The target is a gamma-glutamylcyclotransferase AIG2-like domain-containing protein from Deferribacter; the sequence used here may be one domain of it.

Target sequence: MLIDKLFVYGLLKKGYPNYSLIEPYIITSIDAYTFGSLYMINDKHPAYIKSGNNKIEGTLYFISNTKIIFKILDYIEQGYKREVTTVYDKDNNEYLAWIYTYLGNLKDAKLLPEGKFTKKYL

The site combines helical residues (Ser20, Leu21, Tyr25, Lys67, Ile68, Lys71, Ile72, Tyr75 and Ile76), strand residues (Lys44, His45 and Tyr80) and loop residues (Leu11, Pro17, Asn18, Glu77 and Gln78). It therefore offers a greasy, partly aromatic helix surface edged with lysines, next to a more polar loop region. All structures and outcomes described here are computed, not measured, so experiments could show different binding effects, and whether any of these designs really binds is unknown.

The binder is a nanobody of 122 residues, numbered sequentially along the chain.

Starting binder sequence: QVQLQESGGGLVQAGGSLRLSCAVSGSTSSIVIVGWYRQAPGKQREFVASILSDGGMIYRDSVKGRFTISRDNAKNTVYLQMNSLKPEDTAVYYCNAHSFNPDYPGTIIRYWGQGTQVTVSS

In silico complex, binder last:
């Protein structure tokens, strides 16, 4: 089962600090969303949790060389797991995509009620 | 800061071998990935191979079985042994490192070497 799509909601978005890590593998991208909950962990990094019904805004990347890039990302995204979820575009078309789900505790986490990580947090 | 110094490039006939070295110096404790990219004239820079801090290795499919990445921790040096070289391997080879940013958790700093030319004649 090959899924060549990645939904990102944080530092891997275009114009964000980690974008250059994935940029060579991006075929194209669209604005997209999924459902769950989005937190800031210790004012440092965003964390997606699968539970909840908040609209989580982000980018859906269509990716080349998935075997290479996902090995790199899985190693770098310590404290997250990569899993499949349903992602929607602006017209509500459905896509299966990878997402990095946070595995840590939420003790000092702050909910992002708008479901959107922006540069104001950087 | 991290500095990367490549060596070992040159001119070789098809079927021959070269070993590239990347000496890594500076603040190396946060480095999590060291590897090689290459760029031929008029083409985009492309991934070749990487070694993870836990010893895991990643290869571009077109070099699997011909190239071997390795690390000597005592020398802080990463090697790329290139066997069965082909004219299409001709490129500038760049050492690359990924480091966690201790000042901004979640952020990756990328370092590049100056590059070393590999030319494979037919």

In the starting model, CDR1 and CDR2 cover the helix. Ile33 lies against target Tyr75 and Ile76, Leu52 against Tyr75, and Ile58 against Ile68 and Lys71. Ser53 and Asp54 hydrogen-bond to Tyr75, and framework Asp61 forms a salt bridge with Lys67. CDR3 covers the rest: His98 meets Leu21, Phe100 meets Gln78, Pro105 meets Lys44, the backbones of Gly106 and Ile108 hydrogen-bond to Asn18, and Arg110 reaches Ser20.

The first mutant carries L52F, in CDR2. Leu52 touches only Tyr75 of the target. The mutation is favored by the calculation and is carried forward. Phe52 keeps Tyr75 and also covers Ile72 and Lys71, probably because the larger, flat aromatic ring spreads over more of the helix.

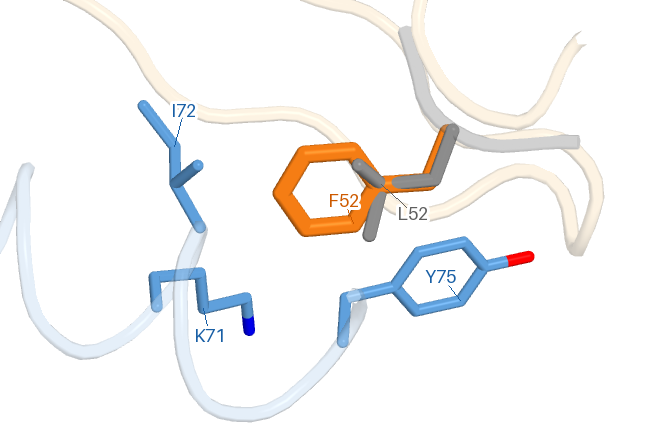
Close-up of L52F, with the old side chain gray, the new one orange, and target residues Lys71, Ile72 and Tyr75 blue. Dashes in these pictures mark polar contacts in a single prediction; the text follows the consensus of the predictions, so the two can differ.

The next mutant combines F52Y/Y59W/T107V. In the working design, Phe52 contacts Lys71, Ile72 and Tyr75, Tyr59 in CDR2 only grazes Ile68, and Thr107 in CDR3 makes marginal contact with Leu11, Pro17 and Asn18. The triple mutant ranks far lower, and the working design stands. The model does not place it reliably on the target, so its contacts cannot be read, and the result alone cannot say which mutation is responsible.

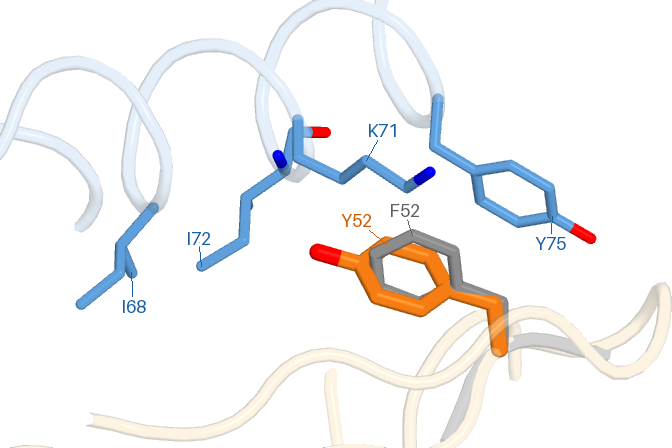
Close-up of F52Y, laid onto the pose of the earlier design, with target residues Ile68, Lys71, Ile72 and Tyr75.

T107V is then made alone, replacing the threonine that sits loosely near Leu11, Pro17 and Asn18. The modelled interaction gets stronger, and Val107 joins the working design. It now rests firmly against Pro17, which suggests that a nonpolar side chain suits this spot better than a hydroxyl. It also follows that the failure of the triple mutant more likely stems from F52Y, Y59W or the two together.

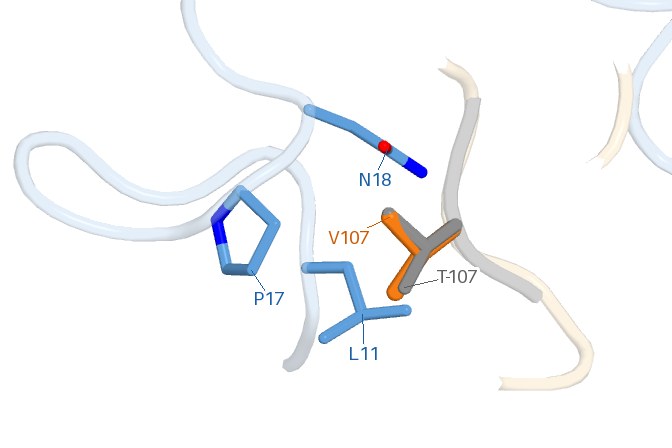
Close-up of T107V, with target residues Leu11, Pro17 and Asn18.

V32H changes a CDR1 residue whose small nonpolar side chain lies against Tyr75. This mutant is strongly disfavored by the calculation and is dropped. His32 still touches Tyr75, but Asp54 loses both its backbone hydrogen bond and its contact with that tyrosine, and His98 comes away from Leu21. A likely reason is that the more polar imidazole fits poorly in this greasy patch and disturbs its surroundings.

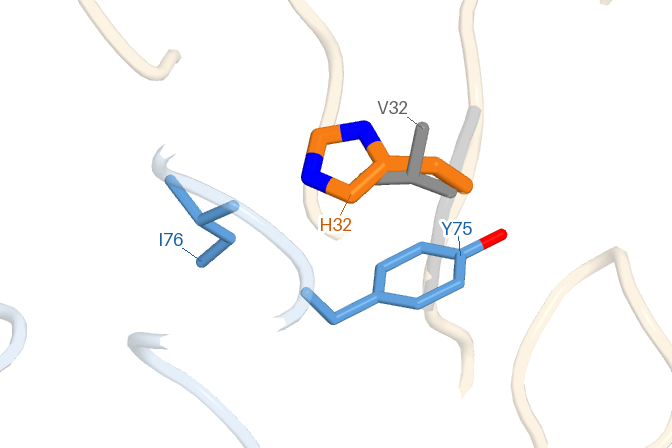
Close-up of V32H, with target residues Tyr75 and Ile76.

R110N shortens a CDR3 side chain that hydrogen-bonds to the backbone of Ser20 and lies along Ser20 and Leu21. Predicted binding is essentially unchanged, and the working design keeps Arg110. Asn110 gives up the broader contact but hydrogen-bonds to Ser20 itself, so one polar interaction may stand in for another.

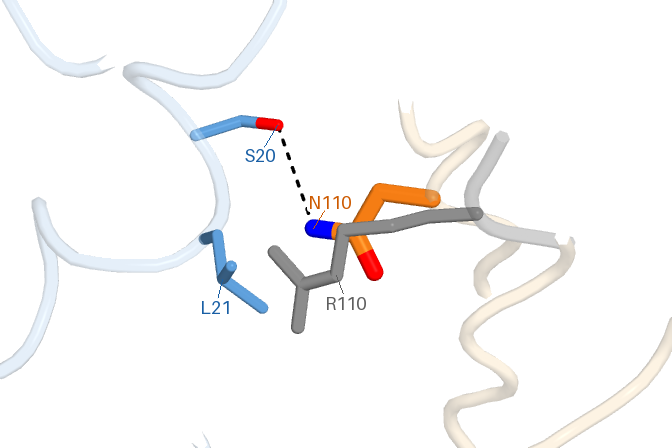
Close-up of R110N, with target residues Ser20 and Leu21.

I108L alters the shape of a CDR3 side chain that contacts Asn18 and Ile76, while the backbone of the same residue hydrogen-bonds to Asn18. The mutation is predicted to diminish binding greatly and is not kept. Leu108 retains all of these contacts. The changes lie elsewhere: Val32 leaves Tyr75, Phe100 leaves Gln78 and Arg110 loses its hydrogen bond, while Tyr37, Phe47 and Val107 gain contacts with Pro24, Tyr25 and Leu11. The position's own contacts do not explain the drop; a slight shift of the whole binder is one possibility.

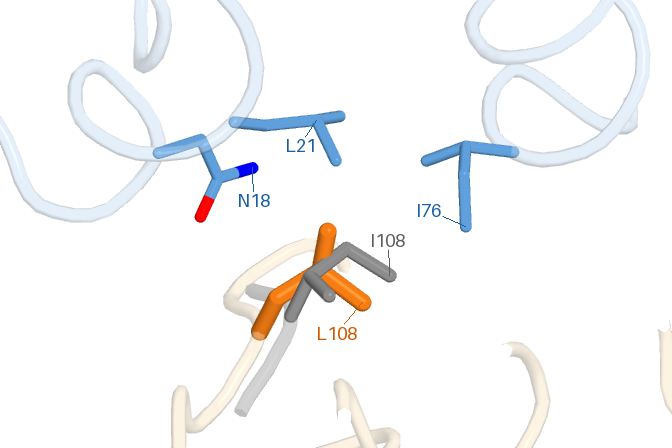
Close-up of I108L, with target residues Asn18, Leu21 and Ile76.

V32L returns to CDR1, where Val32 touches Tyr75. This mutant ranks level with the working design, which stays as it is. Leu32 keeps the Tyr75 contact, although Phe52 loses Ile72 and Phe100 loses Gln78. Set beside the histidine result, this suggests that position 32 tolerates a change of size better than a gain in polarity.

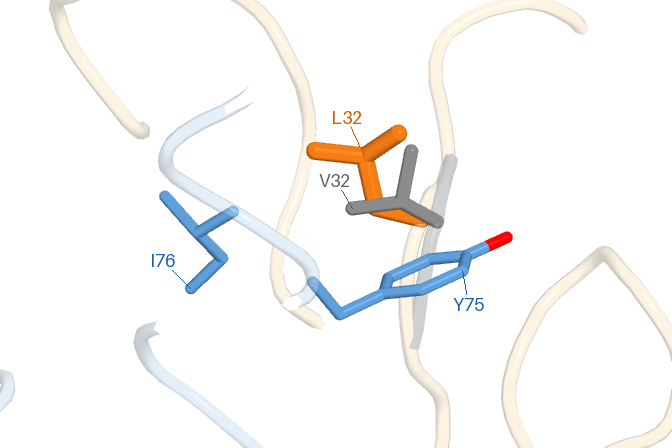
Close-up of V32L, with target residues Tyr75 and Ile76.

F100L trims a CDR3 aromatic residue that sits against Gln78. The modelled interaction gets weaker, and Phe100 is retained. Leu100 has no lasting contact with the target, probably because it is smaller and lacks the flat ring that covers Gln78.

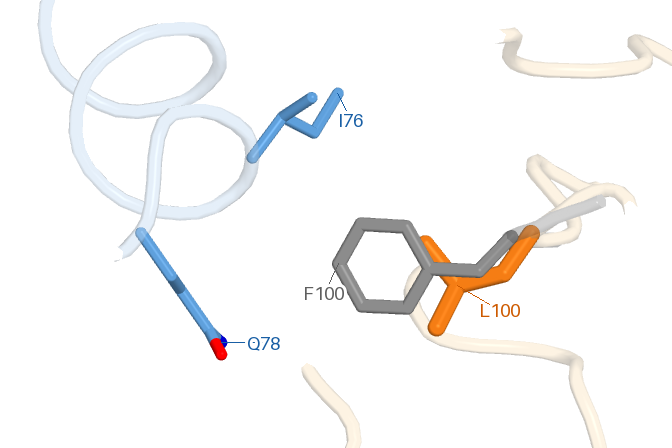
Close-up of F100L, with target residues Ile76 and Gln78.

P105Y places a large aromatic side chain in CDR3 where proline touches Lys44. The calculation finds next to no difference, and the mutation is not adopted. Tyr105 touches His45 as well as Lys44, but Phe52 loses Ile72, so the local gain may be offset on the helix.

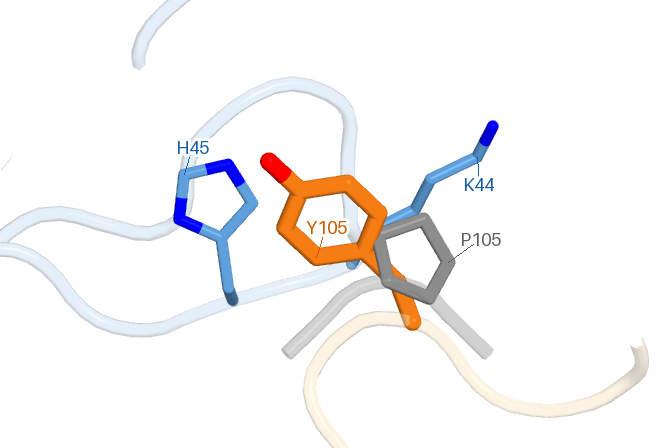
Close-up of P105Y, with target residues Lys44 and His45.

The next mutant joins F52L/H98Y/I108L. Phe52 covers Lys71, Ile72 and Tyr75; His98 touches Leu21; Ile108 contacts Asn18 and Ile76. The combination is expected to reduce affinity severely and is rejected. Tyr98 gains hydrogen bonds to Ser20 and Leu108 adds Leu21, but Leu52 keeps only Ile72, and Ile33, Asp54 and Ile58 each lose a helix contact. The earlier single mutants make the loss of Phe52 and the change to Leu108 the likelier causes, though their shares cannot be separated here.

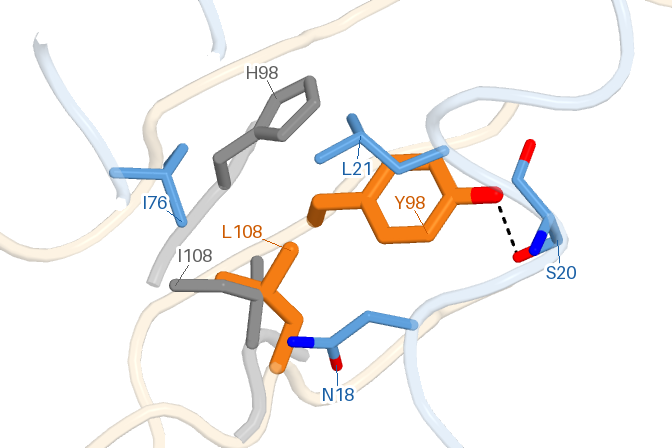
Close-up of I108L and H98Y, with target residues Asn18, Ser20, Leu21 and Ile76.

G106F gives a side chain to a CDR3 glycine whose only contact is a backbone hydrogen bond to Asn18. The mutant scarcely moves in the ranking, and Gly106 remains. The backbone bond survives and the new ring meets His45, so there is room for a large side chain here, but this added contact brings no predicted gain.

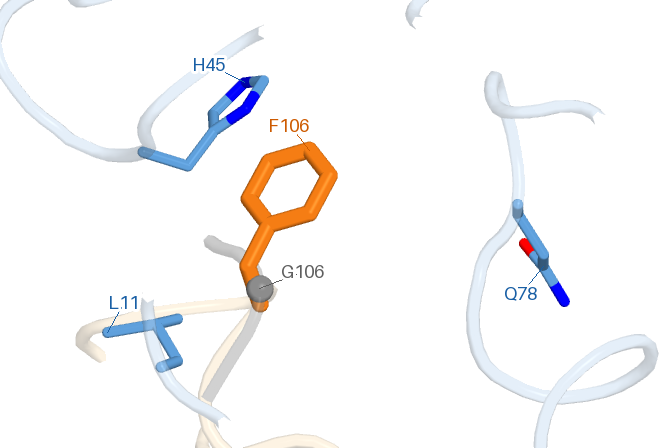
Close-up of G106F, with target residues Leu11, His45 and Gln78.

I33M replaces a branched CDR1 side chain that contacts Tyr75 and Ile76. The mutant ranks lower and is set aside. Met33 touches Ile72 instead, and although Phe100 reaches Ile76, Ser53 loses its side-chain hydrogen bond to Tyr75. The longer, unbranched methionine probably fills this spot less well than isoleucine.

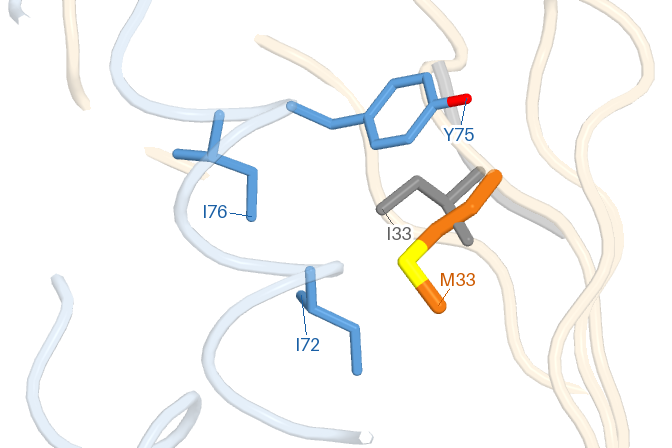
Close-up of I33M, with target residues Ile72, Tyr75 and Ile76.

R110K keeps the positive charge at the CDR3 position that bonds to the backbone of Ser20 and lies along Ser20 and Leu21. The mutation is disfavored by the calculation, and arginine stays. Lys110 keeps the hydrogen bond and the Leu21 contact, losing only its contact along Ser20. Since asparagine loses more contact at no predicted cost, the contacts do not really explain this result.

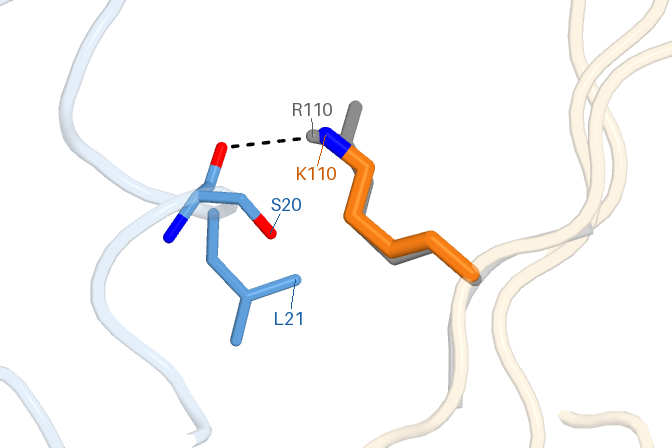
Close-up of R110K, with target residues Ser20 and Leu21.

I33W/P105D/R110M alters three contact residues together: Ile33 at Tyr75 and Ile76, Pro105 at Lys44, and Arg110 at Ser20 and Leu21. Predicted binding falls sharply, and the working design is unchanged. Trp33 moves to Ile72 and Ile76, Asp105 still touches Lys44, Met110 keeps its contacts but loses the hydrogen bond, and Phe100 comes off Gln78. Any of the three may contribute; trading Arg110 for a side chain that cannot form that bond is one plausible cost.

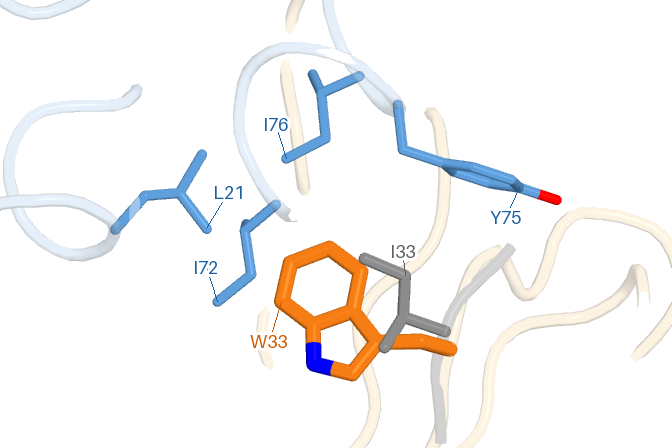
Close-up of I33W, with target residues Leu21, Ile72, Tyr75 and Ile76.

F52G removes the CDR2 side chain that covers Lys71, Ile72 and Tyr75. The modelled interaction becomes far weaker, and Phe52 is kept. Gly52 only brushes Tyr75, and a new backbone hydrogen bond from Asp103 to Lys44 does not make up the difference. The likely reason is simple: without a side chain, this part of the helix is left uncovered.

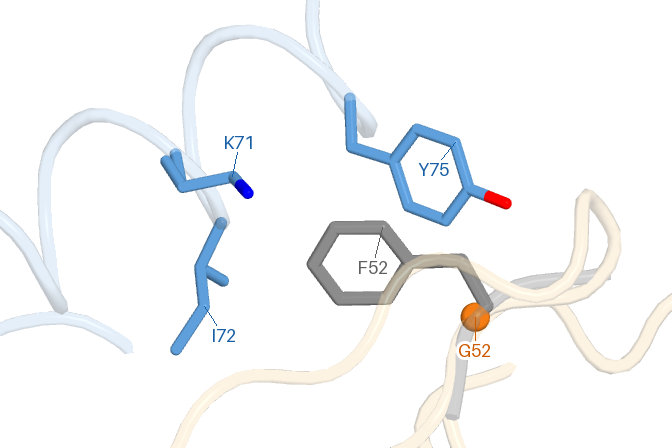
Close-up of F52G, with target residues Lys71, Ile72 and Tyr75.

H98Y/G106R/R110E changes three CDR3 positions. His98 touches Leu21, Gly106 offers only its backbone bond to Asn18, and Arg110 bonds to the backbone of Ser20 and lies along Ser20 and Leu21. The triple mutant is predicted to boost binding and becomes the working design. Tyr98 still meets Leu21, and Glu110 hydrogen-bonds to Ser20 but loses the wider contact. Arg106 gains most: it keeps the backbone bond, lies against His45 and Tyr80, and hydrogen-bonds to the backbone of Gln78. A long, polar side chain probably suits this edge, but the three mutations are not tested apart, so the credit stays shared.

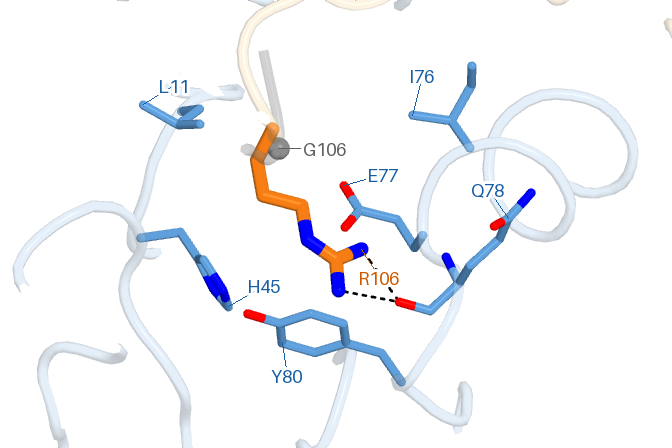
Close-up of G106R, with target residues Leu11, His45, Ile76, Glu77, Gln78 and Tyr80.

D103R/I108L/E110N again changes CDR3. Asp103 now hydrogen-bonds to Lys44 through its backbone, Ile108 contacts Asn18 and Ile76, and Glu110 bonds to Ser20. The mutant ranks about equal to its parent and is not carried forward. Arg103 keeps the backbone bond, Asn110 keeps the one to Ser20, and Leu108 adds Leu21, while Ile33 loses Tyr75 and Pro105 loses Lys44. Leu108 is thus not costly in every setting, though its partners here may mask its effect.

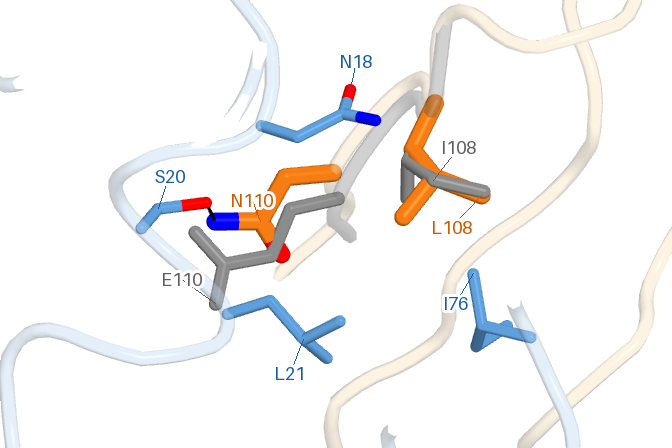
Close-up of I108L and E110N, with target residues Asn18, Ser20, Leu21 and Ile76.

The best design overall is therefore the one carrying L52F/T107V/H98Y/G106R/R110E, which ranks far higher than the starting nanobody in the calculation.

Final binder sequence: QVQLQESGGGLVQAGGSLRLSCAVSGSTSSIVIVGWYRQAPGKQREFVASIFSDGGMIYRDSVKGRFTISRDNAKNTVYLQMNSLKPEDTAVYYCNAYSFNPDYPRVIIEYWGQGTQVTVSS

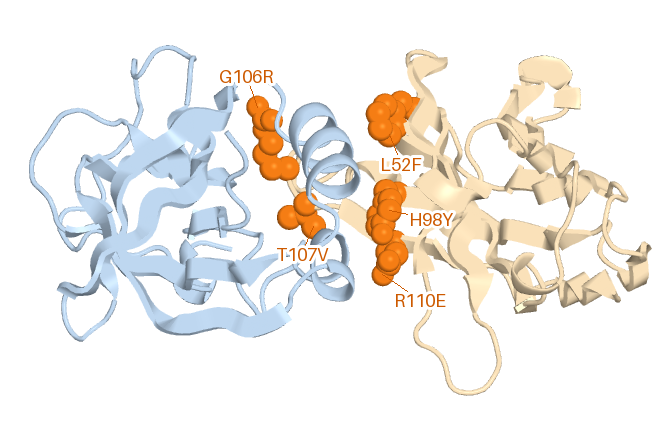
The whole final complex, with the target pale blue, the binder pale orange, and the side chains that differ from the start shown as orange spheres.

Taken together, the predictions favor a binder that covers the helix around Ile72, Tyr75 and Ile76 with nonpolar side chains. Position 52 carries much of this: phenylalanine is preferred to leucine, glycine is very costly, and tyrosine is doubtful, having appeared only in a failed combination. Position 33 favors isoleucine over methionine, with tryptophan suspect but never isolated. Position 32 accepts valine or leucine but not histidine. Ser53 and Asp54, which bond to Tyr75, are never varied, yet several weaker mutants disturb those bonds, so they seem worth preserving.

In CDR3, position 100 needs an aromatic ring over Gln78, and position 107 a small nonpolar side chain against Pro17. Position 106 has room for a large side chain; phenylalanine adds nothing, while arginine is promising within a successful combination. Position 110 seems to want a hydrogen bond to Ser20, which arginine, asparagine and glutamate all supply, but lysine does worse despite making one. Isoleucine is the safer choice at position 108, since leucine ranges from very costly to neutral depending on its companions. What to avoid, above all, is stripping the aromatic cover from the helix or placing a polar ring in the greasy patch at position 32.